# Shaping a helical minibinder against a ferredoxin

An arginine projected from one helix of the target, a ferredoxin from Pseudomonadota, placing a positive charge beside a patch of leucines and a loop rich in cysteine and glycine. An 89-residue minibinder faced this site, mainly through its third and fourth helices. All structures and binding outcomes here were computed, with none measured experimentally.

Target sequence: MIQVTFITNGGKTVQAPPDSNLLRVSLREHGGIPFKCGGGLCGTCKCKVEQGRENTDAVKAKEKRHLSAEELEAGYRMACQTFVKGDVSVSW

Starting binder: HLHIYNLFLKFKYKIRKLLKKKKKKEMKQIIIKFMKKMKKMNPELFKLISLYMTVMLIIIDQGEEDMDNQIELQMDMMEYRIKEWMARN

Computed backbone of the complex, before any changes:
């Protein structure tokens, strides 16, 4: 099990299997990450990985349509497109 | 409200079975059938969940490597919106 911390939701910390989709964890555990389309089309599920960026999968082409080069450098991801293999903390 | 939620659970079950077997054409048919049924039965709720079914069709057509997770995510969001609607009504 790995830990996912939702900083913007009072630091709520939950357990999830490795290779979990970040938005799915948030939905299941009431993490509070905003969402609309969930398919990488709208940018609503944007979040910043504050800790554990090395534990996220590679940034997808869909994400680059909604995230600037500066945001990507800062650790922003589309939660609906992000898989986590280790402990992470996120804000939004 | 219970009848609509049970309809969604049946839909979810059918999609999950077809997803395991990678039967894309049948999944699209089931999605379109459910869209038509919901639009007729409850247009207000249909407006709230139609986006997710449309995105599911796009995911299937594109043949994304991560199709299983993306389809499940759409159904998770549909269920979330249905439960919200049930709590309000």
């Amino acid at each position: 099990m790995i830990q996912v911390t939702f900083i913007t939701n009072g630091g709520k910390t939950v357990q999830a299997p490795p290779d979990s989709n970040l938005l799915r964890v948030s939905l299941r555990e009431h993490g509070g990450i905003p969402f609309k389309c969930g398919g990488g089309l709208c940018g609503t599920c944007k979040c910043k990985v504050e800790q554990g960026r090395e534990n996220t999968d590679a940034v997808k082409a869909k994400e680059k349509r909604h995230l600037s080069a500066e945001e990507l450098e800062a650790g922003y991801r589309m939660a609906c497109q992000t898989f986590v293999k280790g402990d992470v903390s996120v804000s939004w | 409200h219970l009848h609509i939620y049970n309809l969604f659970l049946k839909f979810k079950y059918k999609i999950r079975k077809l997803l395991k077997k990678k039967k894309k054409k049948e999944m699209k048919q089931i999605i379109i059938k459910f869209m038509k049924k919901m639009k007729k039965m409850n247009p207000e709720l249909f407006k709230l969940i139609s986006l997710y079914m449309t995105v599911m069709l796009i995911i299937i057509d594109q043949g994304e490597e991560d199709m299983d997770n993306q389809i499940e995510l759409q159904m998770d969001m549909m269920e979330y919106r249905i439960k919200e609607w049930m709590a309000r009504n």

Each variant was built on, and compared with, the current lead, meaning the best design up to that point.

## Helix 4 and the target's phenylalanines

The binder edits N69D+M77I were predicted to strengthen binding greatly. D69 kept the asparagine's contact with target F83, formed a salt bridge with the arginine, R24, and hydrogen-bonded to target N21. M77 had spread across target L27, F35, C37 and G38, whereas I77 rested on F35 alone. An acid beside R24 made chemical sense, but either edit could have supplied the gain. Both were carried forward.

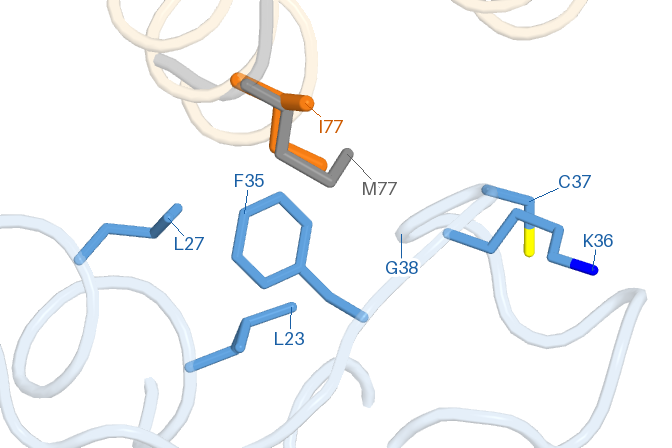
Binder edit M77I near target L27, F35, C37 and G38, with the old side chain gray, the new one orange and target residues blue. Only one of the repeated predictions is pictured each time, with dashes for its possible hydrogen bonds; only those that persist from model to model count as bonds in the text.

Y52Q+Q70M was predicted to improve binding and became the current lead. On helix 3, Q52 preserved the tyrosine's hydrogen bond to the target K36 backbone but gave up its packing against C37. M70 exchanged hydrogen bonds to target C80 and Q81 for contact with F83, while binder D69 let go of target N21. Methionine may have suited the aromatic ring, although its contribution was not isolated.

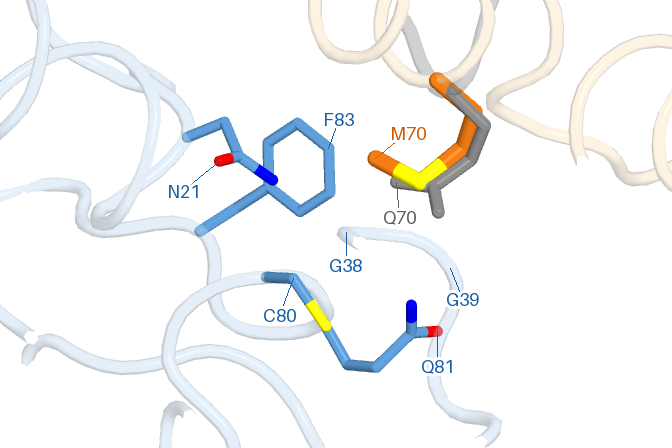
Binder edit Q70M with target C80, Q81 and F83.

## The cysteine loop and the leucine patch

L51W was expected to reduce affinity and was dropped. The helix 3 leucine lay against target K36 and C37, and tryptophan kept these while reaching C42. Binder R16 also came near the like-charged target R24. The ring may have been too bulky here, though the contacts gave no clear cause.

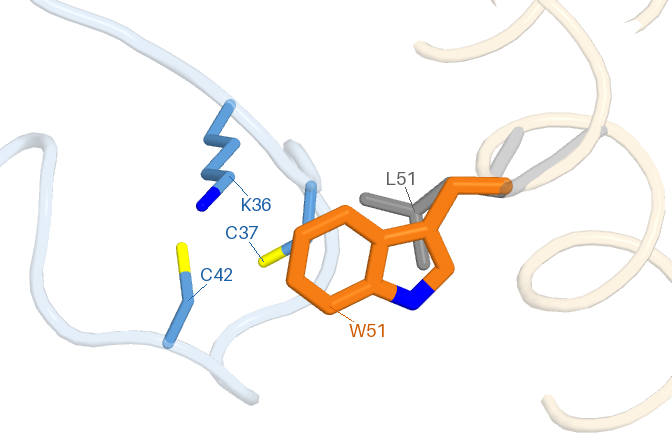
Binder edit L51W beside target K36, C37 and C42.

With L73F, binding was predicted to weaken sharply. From the middle of helix 4, leucine had nestled among target L23, R24, G38 and C80. Phenylalanine lost C80, and binder residues 66, 69 and 70 all came away from target F83. This suggested that the larger ring could fit only by displacing the neighbouring stretch of binder. L73 stayed.

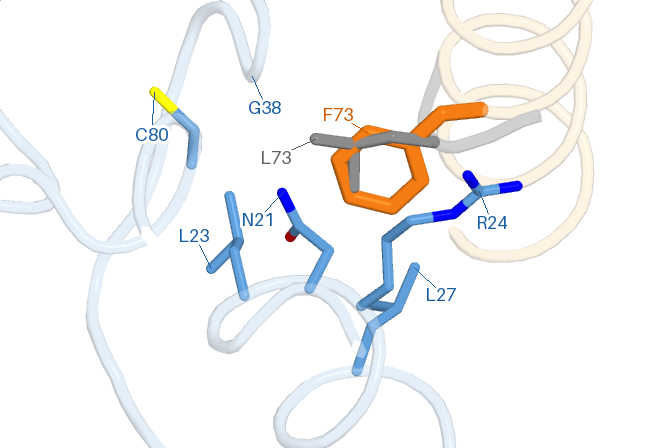
Binder edit L73F among target L23, R24, G38 and C80.

L51Y+I77F was predicted to impair binding severely. Y51 met the same target residues as leucine, while F77 extended beyond F35 to target L23, L27 and G38. Binder D66 and M70 left target F83 for K62 and G39 respectively, and binder D69 lost its salt bridge to R24. Added bulk again seemed to disturb the F83 side, although the blame could not be divided. Neither edit was kept.

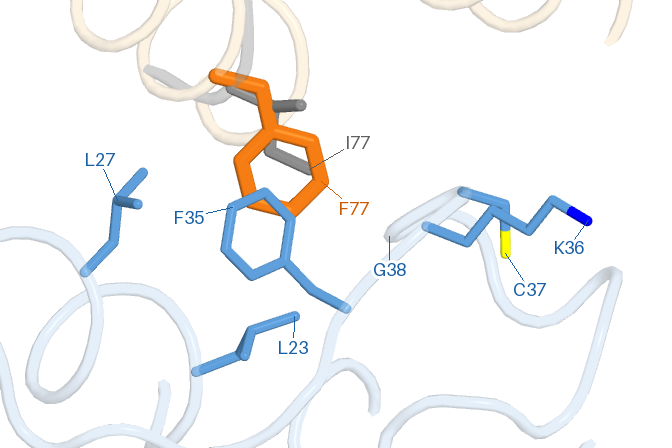
Binder edit I77F with target L23, L27, F35 and G38.

## The binder loop and its flanking helices

D66R, in the loop preceding helix 4, was predicted to boost binding. Like the aspartate, arginine leaned on target F83, but it also formed a salt bridge with target D19. Meeting that acid with an opposite charge probably explained the gain, which came even though binder D69 lost its bridge to target R24 and binder R16 approached that arginine. The edit joined the current lead.

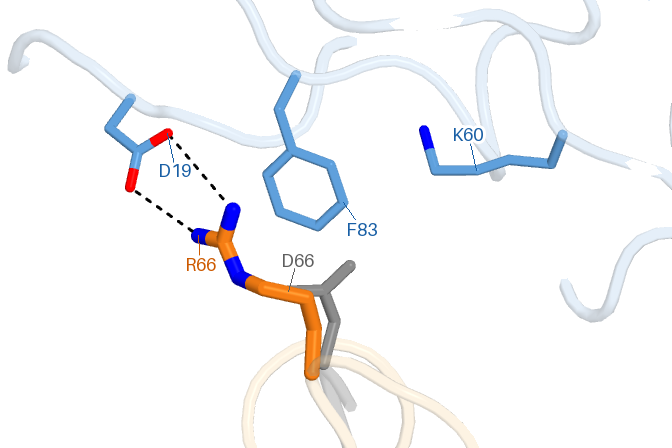
Binder edit D66R near target D19, K60 and F83.

V55F+R81K was predicted to diminish binding, so it was set aside. On helix 3, valine had only grazed target C37, G39 and L41, and phenylalanine settled against them. On helix 4, R81 had brushed target F35 and K36, while lysine retained just a faint touch on K36. The fuller packing at 55 left the decline unexplained.

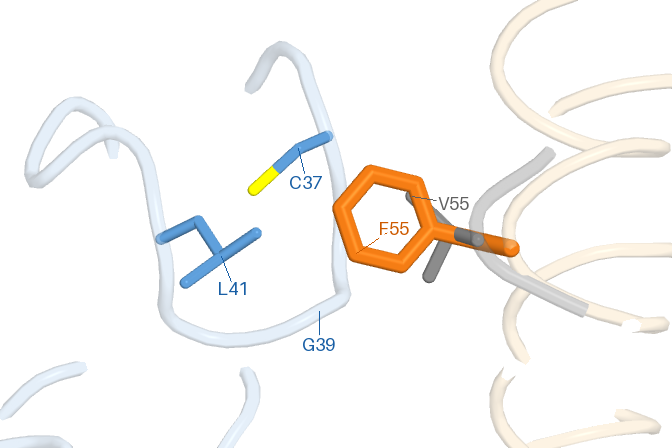
Binder edit V55F facing target C37, G39 and L41.

The pair I59R+Y80F was expected to lower affinity. I59 on helix 3 had made no lasting target contact. Arginine hydrogen-bonded to the target G39 backbone but also lay against the positively charged K62. F80 covered target L27 and F35 as tyrosine had. Charge repulsion was a plausible cost, though the missing hydroxyl could also have mattered, and the current lead stood.

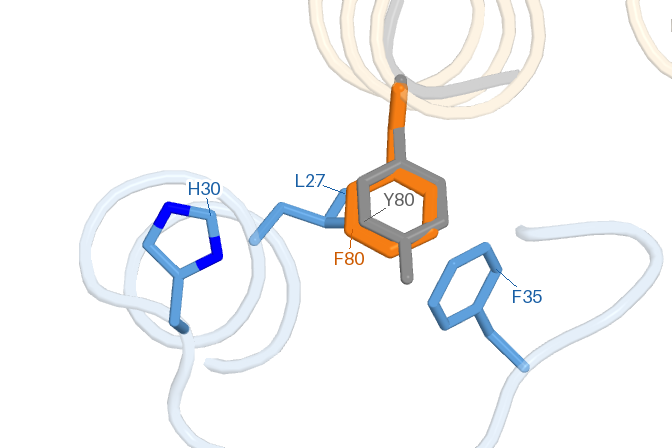
Binder edit Y80F with target L27, H30 and F35.

Q52N+R66F was predicted to weaken binding and was not retained. N52 hydrogen-bonded to the target backbone at C37 as well as K36. F66 touched target K60 and F83 but could not replace the salt bridge to D19. That loss may have outweighed the gains elsewhere, where binder D69 recovered its bridge to target R24 and binder R81 engaged target F35. The shorter side chain at 52 remained a possible cause too.

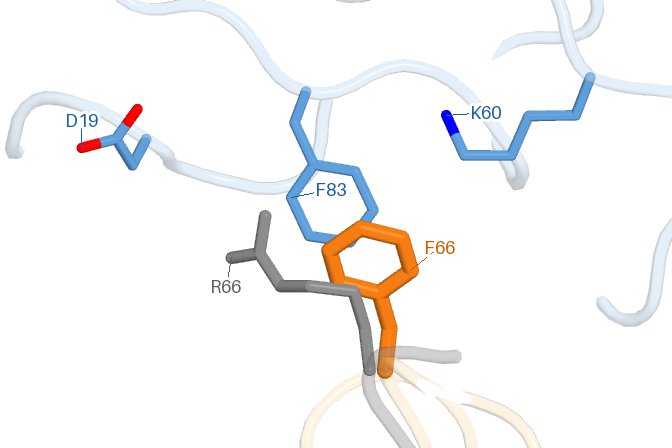
Binder edit R66F beside target D19, K60 and F83.

## Around target R24 and the loop backbone

E72Y was predicted to leave binding about the same, and the current lead kept its glutamate. That helix 4 residue had both packed against target R24 and paired with its charge, whereas tyrosine preserved only the packing. This salt bridge appeared replaceable, perhaps because an aromatic ring can also sit favorably against arginine.

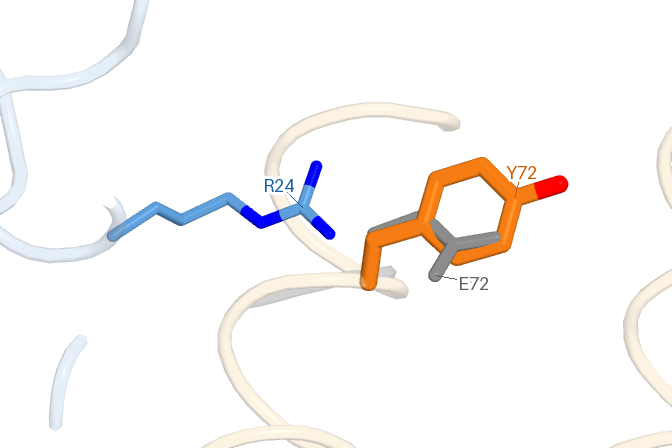
Binder edit E72Y next to target R24.

Together, Q52E+E64D were predicted to impair binding. E52 lost the hydrogen bond to the target K36 backbone and only skimmed K36 and C37. In the binder loop, D64 lost the glutamate's salt bridge to target K62. Either could have hurt, since charged glutamate lacks glutamine's side-chain hydrogen-bond donor, and aspartate has a shorter reach than glutamate. Both were discarded.

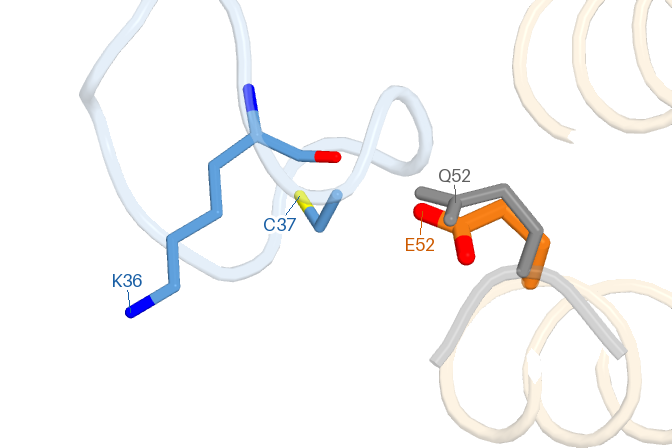
Binder edit Q52E with target K36 and C37.

L73A was expected to reduce affinity. Alanine held on to target R24 but lost the leucine's contacts with L23, G38 and C80, and a new contact between binder I77 and target L27 did not compensate. Taken with L73F, this suggested a pocket that alanine underfilled and phenylalanine overfilled, so leucine remained.

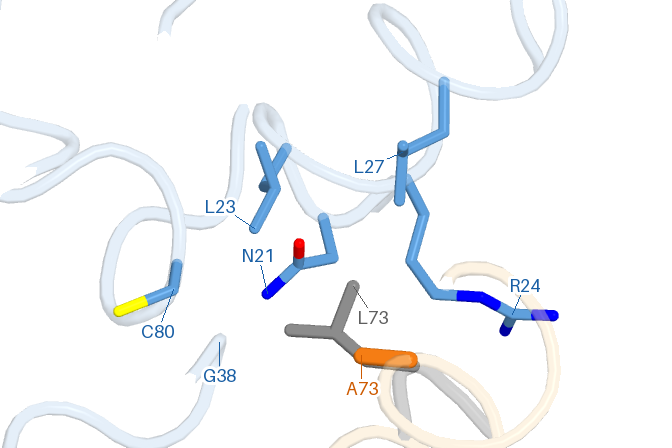
Binder edit L73A amid target L23, R24, G38 and C80.

Q74H+Y80I, both on helix 4, was predicted to diminish binding markedly and went no further. Glutamine had hydrogen-bonded to the target backbone at C37 and G38. Histidine kept the C37 bond but merely rested against G38. I80 still met target L27 and F35, and binder Q52 gained a bond to the C37 backbone. The cost could have come from the lost G38 bond, the missing aromatic ring at 80, or both.

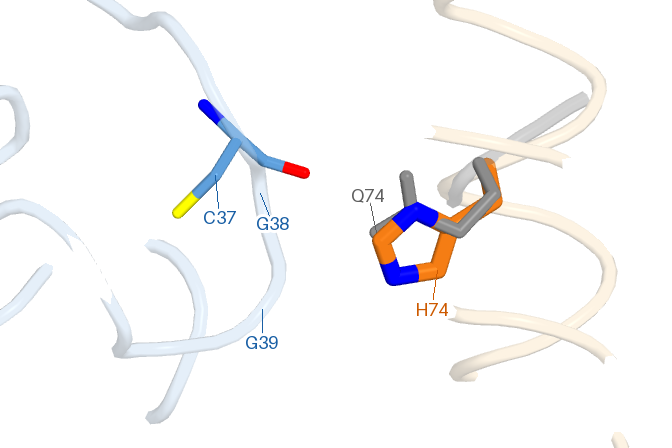
Binder edit Q74H alongside target C37, G38 and G39.

For E64N+D69Y, the prediction was weaker binding. Neutral N64 gave up the salt bridge to target K62. Y69 kept target F83, added packing with N21 and R24, and hydrogen-bonded to the N21 backbone. Despite further new contacts elsewhere, binder L73 slipped off target G38 and C80. The tyrosine may have unseated that leucine, but the lost charge pair was an equally possible cause. Neither edit was adopted.

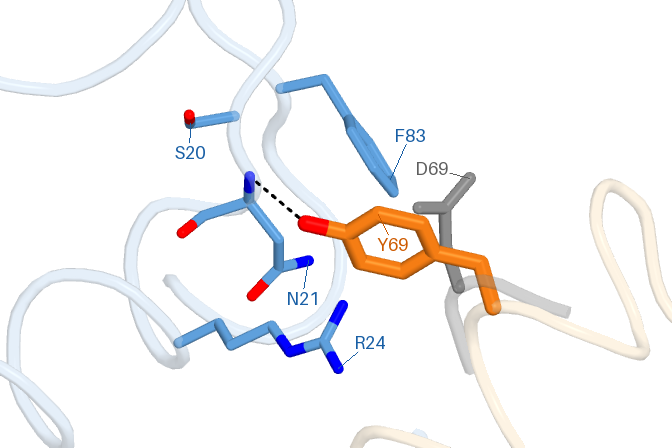
Binder edit D69Y near target N21, R24 and F83.

E72Q+L73D was expected to reduce affinity drastically and was rejected. The original residues had supplied a salt bridge to target R24 and the packing around L23, G38 and C80. The variant could not be placed reliably on the target, so its contacts were unknown. Because position 72 had tolerated losing its charge, putting an acid in the leucine's largely nonpolar pocket seemed the likelier problem.

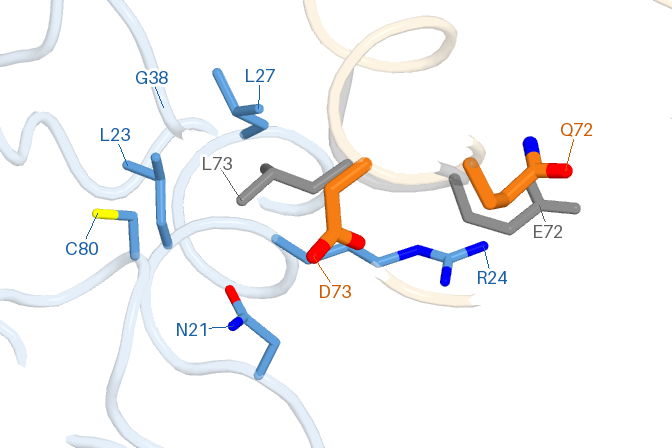
Binder edits E72Q+L73D with target L23, R24, G38 and C80.

Q52F+V55W was predicted to impair binding, leaving the current lead in place. F52 lay against target C37 but could not hydrogen-bond to K36. W55 pressed on target G39 and L41, which valine had hardly reached. The missing bond or the extra bulk on helix 3 might have been responsible.

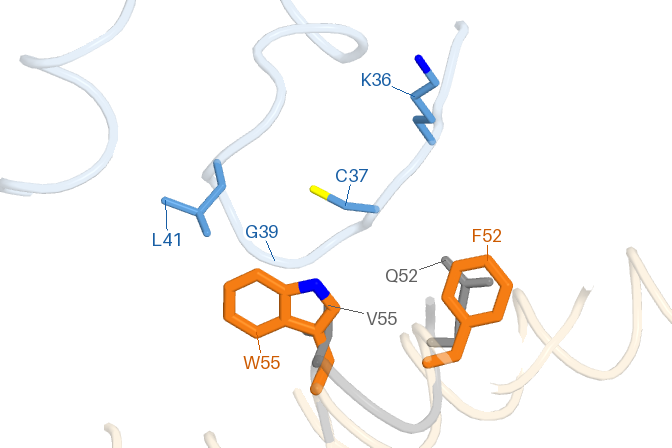
Binder edits Q52F+V55W beside target K36, C37, G39 and L41.

D76E was expected to have little effect on affinity and was not carried forward. The longer acid on helix 4 maintained the salt bridge to target R24. Binder D69 gained a bridge to that arginine as E72 lost its own, and binder Y80 came off target L27. R24 thus seemed able to accept different arrangements of nearby acids.

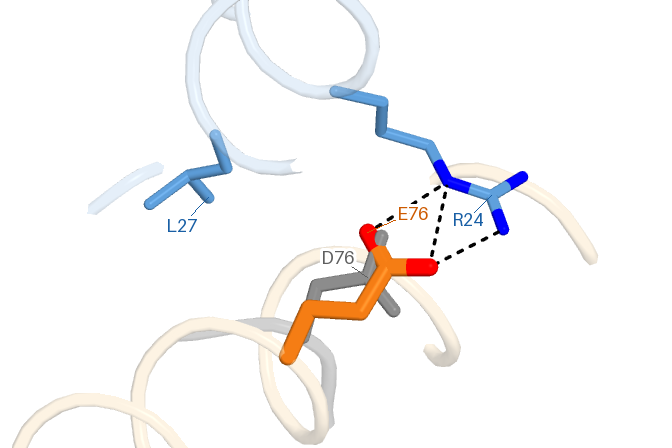
Binder edit D76E with target R24 and L27.

## The whole interface

The best design overall was Y52Q+D66R+N69D+Q70M+M77I. It had a confidently modelled interface and was predicted to bind far more strongly than the starting binder.

Final binder: HLHIYNLFLKFKYKIRKLLKKKKKKEMKQIIIKFMKKMKKMNPELFKLISLQMTVMLIIIDQGEERMDDMIELQMDIMEYRIKEWMARN

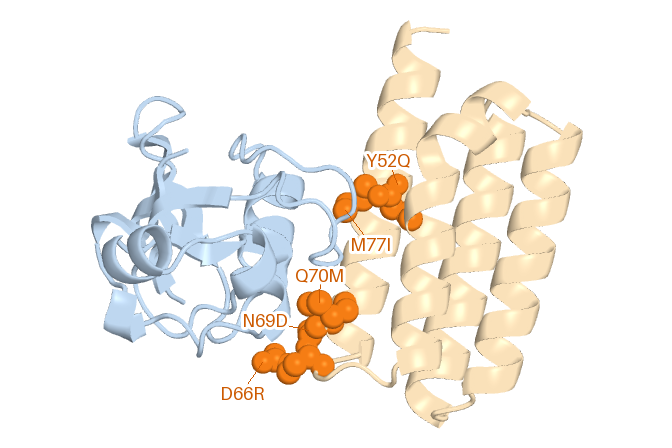
The final complex, with the target pale blue, the binder pale orange and side chains that differ from the start as orange spheres.

The predictions favored an interface centred on binder helix 4, with leucine at 73 fitted against target L23, R24, G38 and C80. Single edits supported that choice, along with arginine at 66 opposite target D19 and leucine over tryptophan at 51. Acids at binder positions 72 and 76 paired with target R24, although tyrosine at 72 or a longer acid at 76 was tolerated.

Paired edits gave less certain support to the rest of the binder. The favored designs had glutamines at 52 and 74 bonding to the target's K36 to G38 backbone, and glutamate at 64 reaching target K62. They also placed D69 and M70 against target F83, I77 against F35, and Y80 across L27 and F35.

The predictions argued against shrinking, enlarging or charging position 73. They also disfavored variants with aromatic residues at 51, 55 or 77, or a positive charge beside target K62. Added contact often accompanied weaker predicted binding, and the steep losses with phenylalanine at 73 or 77 both came as binder residues pulled away from target F83.